Side-chain replacements in a minibinder against a Pseudomonas mannosyltransferase

The surface covered by the binder combined a helix, neighbouring strands and their loops, with hydrophobic side chains in the middle and glutamates along the rim. It belonged to a putative dolichol-phosphate mannosyltransferase from Pseudomonas, possibly just one domain of the protein. All structures and binding outcomes here were computed rather than measured, and only experiments could confirm these predictions.

Target sequence: MTTPTFLSVVIPAKNEADNLPSLIKEICTALDGERYEILVVDDGSTDDTLKVLTHLKDSGLTVLRILRHEQSLGQSTSVYHAALAANGTWLANPGR

Starting binder, 86 residues: MKSSKEQVEEVFEEFIELAKDEPEAREKLEEQLEEFAGASEKLAEIMLDALRAILASARREPRLAKVASVLIRIVYRQFKKALEEQ

This is the structural model for those sequences.
Amino acid sequence: MTTPTFLSVVIPAKNEADNLPSLIKEICTALDGERYEILVVDDGSTDDTLKVLTHLKDSGLTVLRILRHEQSLGQSTSVYHAALAANGTWLANPGR
Amino acid sequence: MKSSKEQVEEVFEEFIELAKDEPEAREKLEEQLEEFAGASEKLAEIMLDALRAILASARREPRLAKVASVLIRIVYRQFKKALEEQ
């Protein structure tokens, strides 16, 4: 029996390769001991954003989920898509 | 007649009250309030609804108070980036 996810942290991201690792680390520290997920929506990034996210996931960060838009659809659409995918009882949506 | 910055400051004070039993979270919120003093009125204006939504959630689920500073920082980053791209 799995315990339900308490919180889904939604991060719409475009060209955030340099900023995402530190942000994700801070989220993990703040939520240590909770059941949570981090949904990052890579909204058509042209830098190393997806590569950085994929490396974090592959290195064992199981709370990280990656949703990818091959082209930018905008922050509101990114949040909407993440909300549809979220498993948490509570949704933390900084963009909306 | 309150400015958007004054309204954001009031939201921060409510977060700080919600986090009164979480000293680390409260301290981070106080630091963020001080950092926010340098923010533009326009940034405060566009952040306000998102901050109020987070506050409403934290009132319904007190466990969110301990991570409020992180959620607020995410909002700050996203809206600051959106404003700079305009």

The binder initially laid its fourth helix against target L23, I27, A30 and L31, while its third helix and the connecting loop reached target F6 and W90. Each mutant was made from and compared with the reference, the best design up to that point. Replacements were carried forward only when a mutant became the reference.

The first mutant combined S57G in the third helix with E61D in the connecting loop. Both original residues rested on target W90, and E61 also touched target F6. The mutant scored about level with the reference. G57 hardly reached W90, but D61 hydrogen-bonded to it and binder L64 gained contact with it, perhaps offsetting losses along the fourth helix.

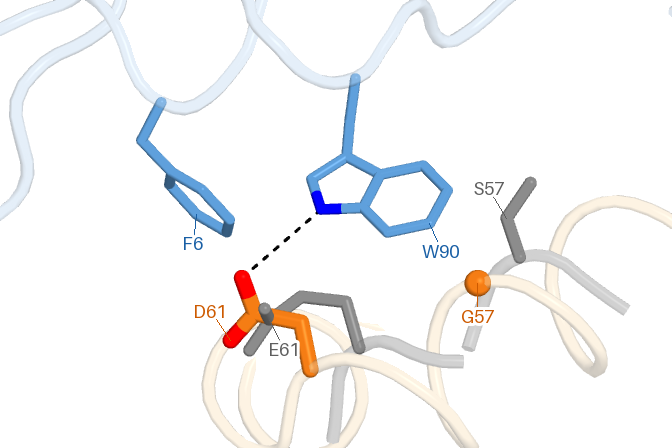
S57G and E61D near target F6 and W90, with old side chains gray, new ones orange and target residues blue. Dashes in these pictures mark polar contacts in a single prediction; the text counts only contacts that most of the models share.

V70I changed a fourth-helix valine that lay against target I27 and A30. The modelled interaction became stronger, making this the reference. I70 packed on target E26 and I27, and the pose shifted: binder E61 left target F6 and W90 for L7, while binder R63 gained target L7 and a hydrogen bond to the T5 backbone. The extra methylene may have seated the helices better together.

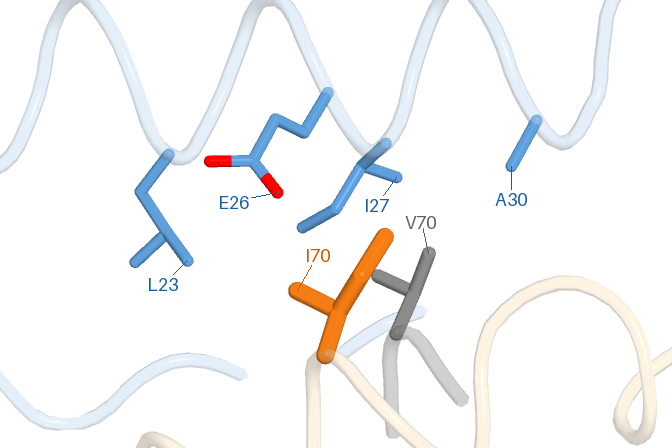
V70I with target L23, E26, I27 and A30.

E61L replaced the loop glutamate now resting on target L7. This mutant was predicted to bind worse. L61 only grazed target T5, L7 and W90, and binder V67 lost target I27. Since aspartate had been tolerated in the earlier pair, this edge position probably suited a polar group better than a hydrophobic one.

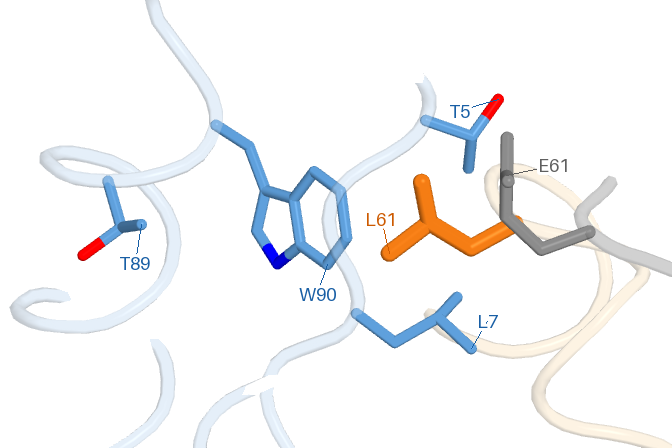
E61L with target T5, L7, T89 and W90.

R63E and R73M together changed two fourth-helix arginines. Besides touching target T5 and L7, R63 formed a salt bridge with target E34, while R73 formed one with target E26. The mutant scored far below the reference and could not be placed reliably. Losing both positive charges and adding a negative one near E34 was a plausible cause, though the individual effects were inseparable.

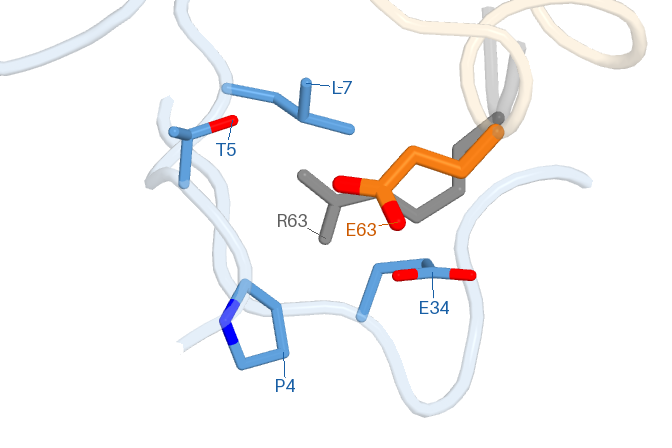
R63E laid onto the earlier pose, with target P4, T5, L7 and E34.

Late in the fourth helix, F79Q replaced a phenylalanine that merely brushed target R96. Predicted binding improved, and the mutant became the reference. Q79 hydrogen-bonded to target Q75, which binder Q78 released. An amide may have suited this polar margin better than a poorly packed aromatic ring.

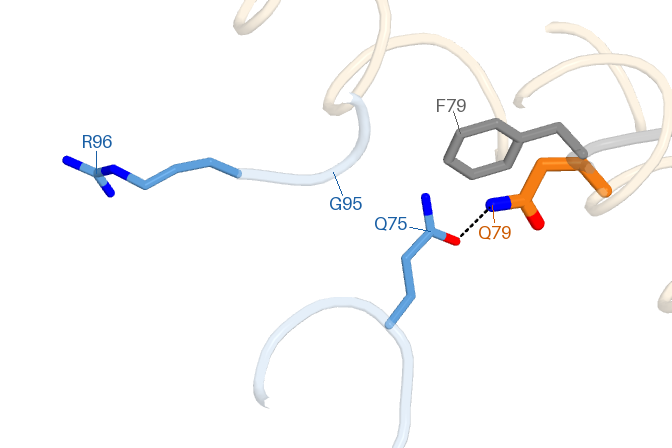
F79Q with target Q75, G95 and R96.

E84A changed a glutamate near the binder's C terminus that had no lasting target contact. The modelled interaction was essentially unchanged. A84 also stayed clear of the target. The bond from binder Q79 to target Q75 disappeared without evident cost, suggesting that it did not by itself explain the benefit of F79Q.

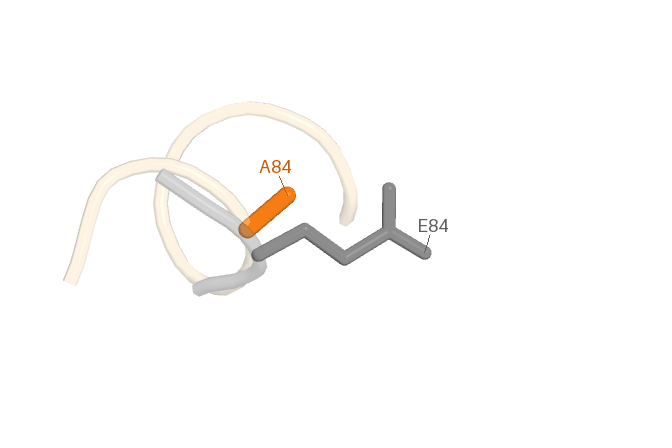
E84A, with no target residue close enough to be drawn.

A53S was paired with R63Y. In the third helix, A53 just reached target N93, while R63 hydrogen-bonded to the backbone and side chain of target T5, packed on L7 and paired with E34. The pair was predicted to bind much worse, and its placement was uncertain. Tyrosine could not supply the salt bridge, making it the likelier cause, but A53S was not tested alone.

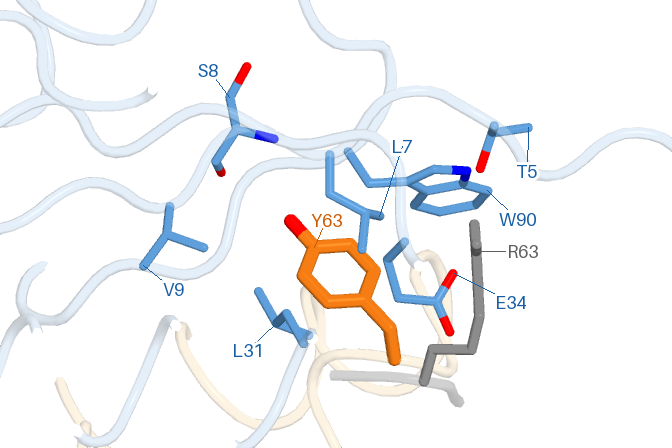
R63Y laid onto the earlier pose, with nearby target residues including T5, L7 and E34.

K66S shortened a fourth-helix lysine that lay on target A30 and formed a salt bridge with target E34. The modelled interaction weakened sharply, and no dependable pose emerged. Serine had neither the reach nor the charge of lysine, so either or both presumably mattered here.

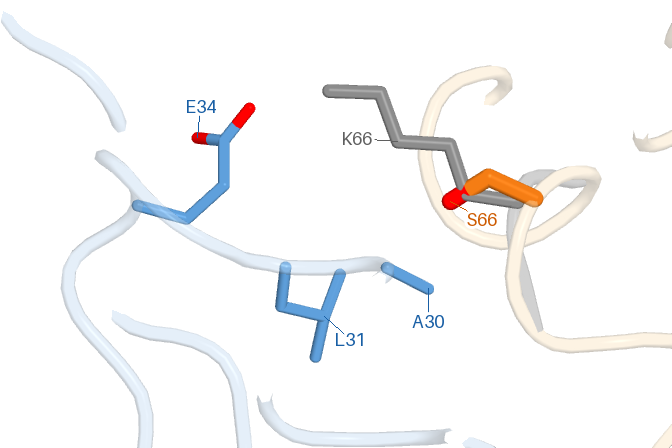
K66S laid onto the earlier pose, with target A30, L31 and E34.

R63H was a single replacement of the arginine linking target T5, L7 and E34. It scored below the reference. H63 still packed on L7 and E34, but the hydrogen bonds and salt bridge were gone. Short and mostly uncharged, histidine apparently could not reproduce the polar network of arginine.

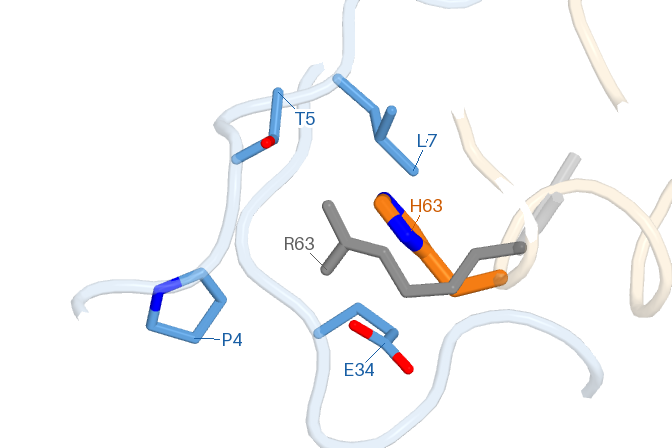
R63H with target P4, T5, L7 and E34.

S57L was combined with K81R in the fourth helix. S57 by now hydrogen-bonded to the backbone of target L91, whereas K81 only skimmed target N15. Predicted binding was far poorer, with no trustworthy placement. Leucine would lose the hydrogen bond and might crowd the strand, although a contribution from the milder K81R could not be excluded.

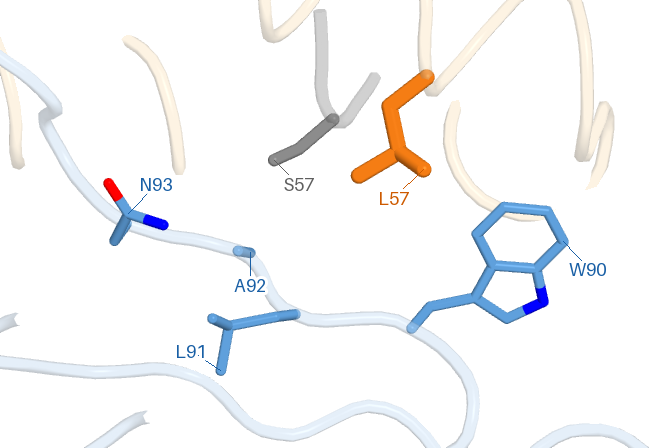
S57L with target W90, L91, A92 and N93.

A50S added a hydroxyl to a third-helix alanine in faint contact with target N93. Mutant and reference scored about equally. S50 lightly touched target N93 and P94 without forming a hydrogen bond, so either small side chain seemed to fit.

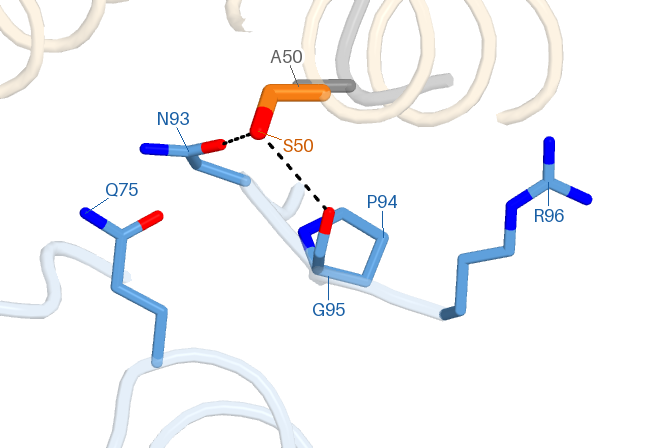
A50S beside the target loop from N93 to R96, and target Q75.

R73G removed the side chain that formed the salt bridge with target E26. The modelled interaction got weaker. G73 made no persistent contact, and binder R63 packed less against target E34. The missing charge pair was a likely reason, though glycine also tends to destabilize helices.

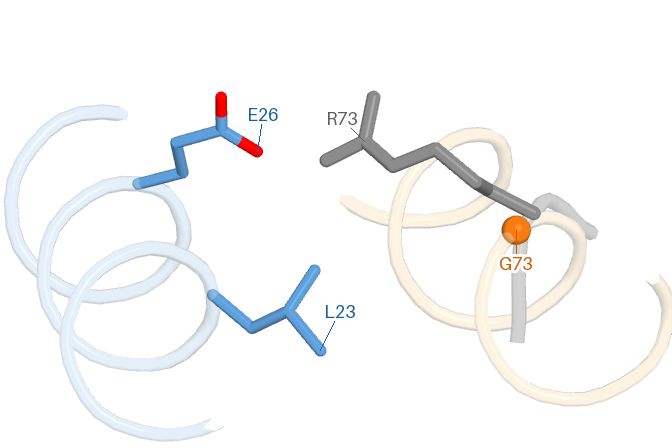
R73G with target L23 and E26.

R73K put lysine in place of the same E26-bound arginine. It was predicted to bind about as well as the reference. K73 kept the salt bridge and also packed on target L23, suggesting that a long, positive side chain was sufficient here.

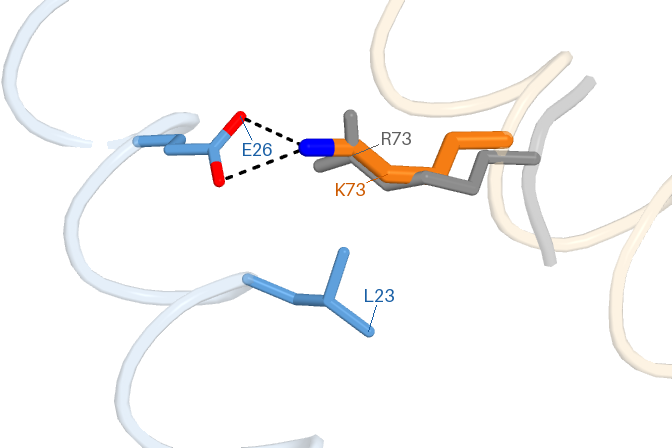
R73K with target L23 and E26.

E61F and R63W changed the loop and the start of the fourth helix together. Both original residues hydrogen-bonded to target T5 and packed on L7, and R63 also paired with target E34. The mutant fell far below the reference in score, with no reliable pose. Bulky rings probably fitted this polar edge poorly, consistent with E61L and R63H, but the loss could not be divided between them.

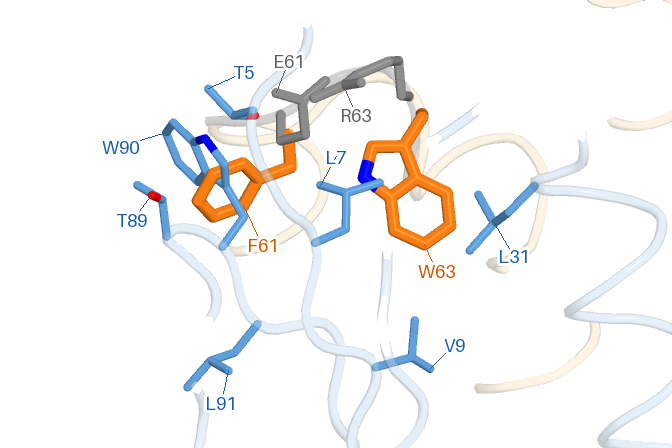
E61F and R63W laid onto the earlier pose, with nearby target residues including T5, L7 and W90.

S57V replaced the serine bonded to the target L91 backbone. This mutant was predicted to bind worse. V57 packed on L91 without the hydrogen bond, binder V67 lost target I27, and binder R77 lost its salt bridge with target E16. Given that glycine had been tolerated in a pair in the starting pose, and leucine poorly tolerated in another pair, bulk may have mattered as much as the lost hydroxyl.

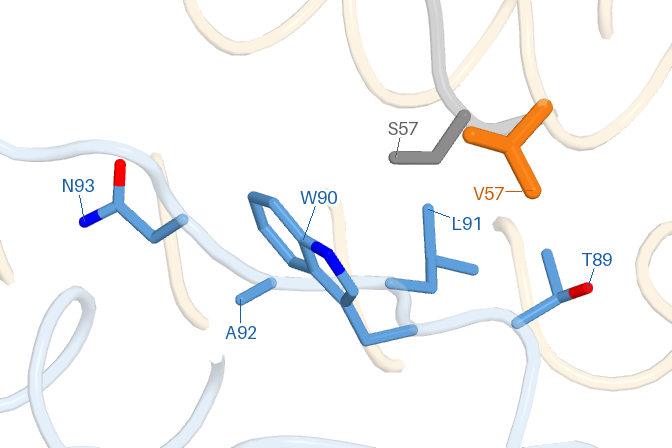
S57V with target residues T89 through N93.

M1Q came together with I74Y. The N-terminal methionine had no regular target contact, while I74 in the fourth helix packed on target I11 and L23. The modelled interaction strengthened, and this became the reference. Q1 remained away from the target. Y74 kept I11 and L23, reached target E16 and hydrogen-bonded to the target P12 backbone. Binder Q78 switched from that backbone to E16, while the R77 salt bridge and Q79 hydrogen bond were lost. A hydrophobic ring with a polar tip plausibly suited this site, though tyrosine's effect was not isolated.

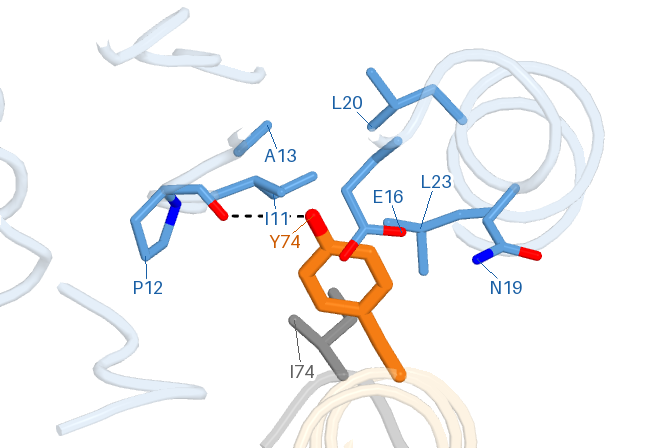
I74Y with nearby target residues including I11, P12, E16 and L23.

Q78A truncated the fourth-helix glutamine now hydrogen-bonded to target E16. The mutant scored below the reference. A78 scarcely reached E16, suggesting that the length and hydrogen-bonding amide of glutamine had been useful.

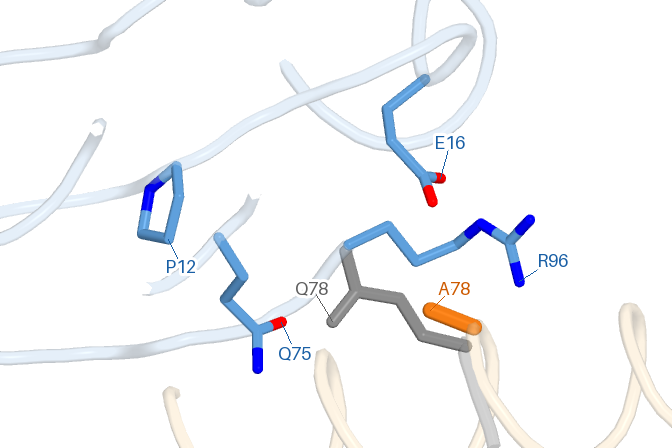
Q78A with target P12, E16, Q75 and R96.

E22Y was paired with A53N. Binder E22 sat in a loop without sustained target contact, and A53 lightly touched target N93. The pair was predicted to bind better and became the reference. Y22 stayed off the interface, while N53 packed on target P94. The longer side chain may have filled a gap beside the proline, but neither replacement was tested separately.

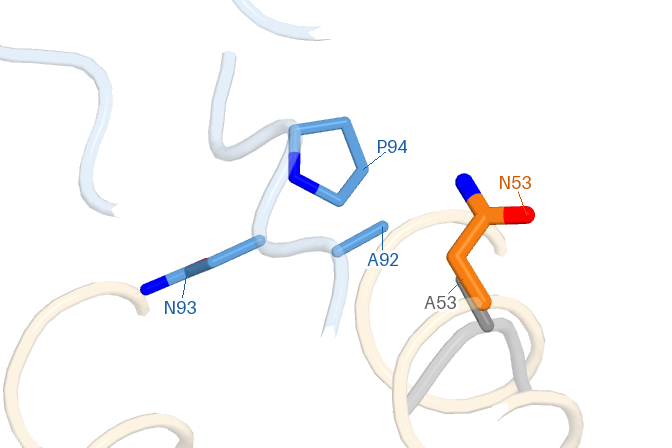
A53N with target A92, N93 and P94.

That mutant was the best overall, carrying M1Q, E22Y, A53N, V70I, I74Y and F79Q. It was predicted to bind far better than the starting design, with a confidently modelled interface.

Final binder: QKSSKEQVEEVFEEFIELAKDYPEAREKLEEQLEEFAGASEKLAEIMLDALRNILASARREPRLAKVASILIRYVYRQQKKALEEQ

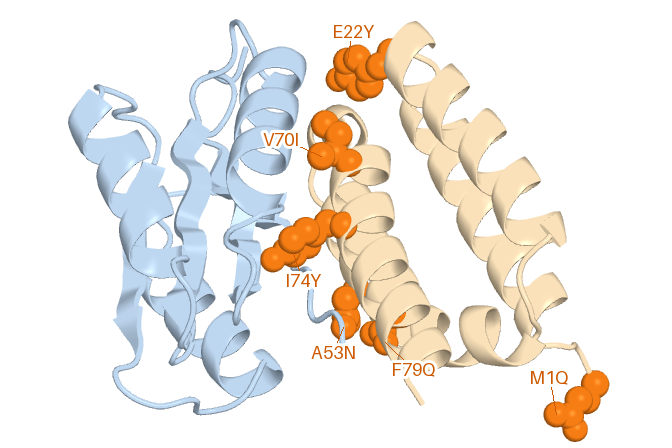
The final complex, with the target pale blue, the binder pale orange and side chains that differ from the start as orange spheres.

The predictions favored a hydrophobic centre bordered by specific polar contacts. Binder I54, L64, V67 and L71, which were never varied, together covered target L7, V9, I27, L31 and L91. Beside them, isoleucine was preferred to valine at binder position 70, against target E26 and I27. Tyrosine at 74 combined packing on target I11 and L23 with a bond to the P12 backbone, and asparagine at 53 met target P94, though each arrived with a second replacement.

Along the acidic rim, the predictions favored long, positive binder side chains: arginine at 63 and lysine at 66 for target E34, and arginine or lysine at 73 for target E26. They also favored glutamate at 61 near target T5, glutamine at 78 for target E16, glutamine over phenylalanine at 79, and a small residue such as serine at 57 against the target strand. The changes to avoid, on this computed evidence, were removing those positive charges, truncating Q78, and putting hydrophobic bulk at binder positions 57, 61 or 63.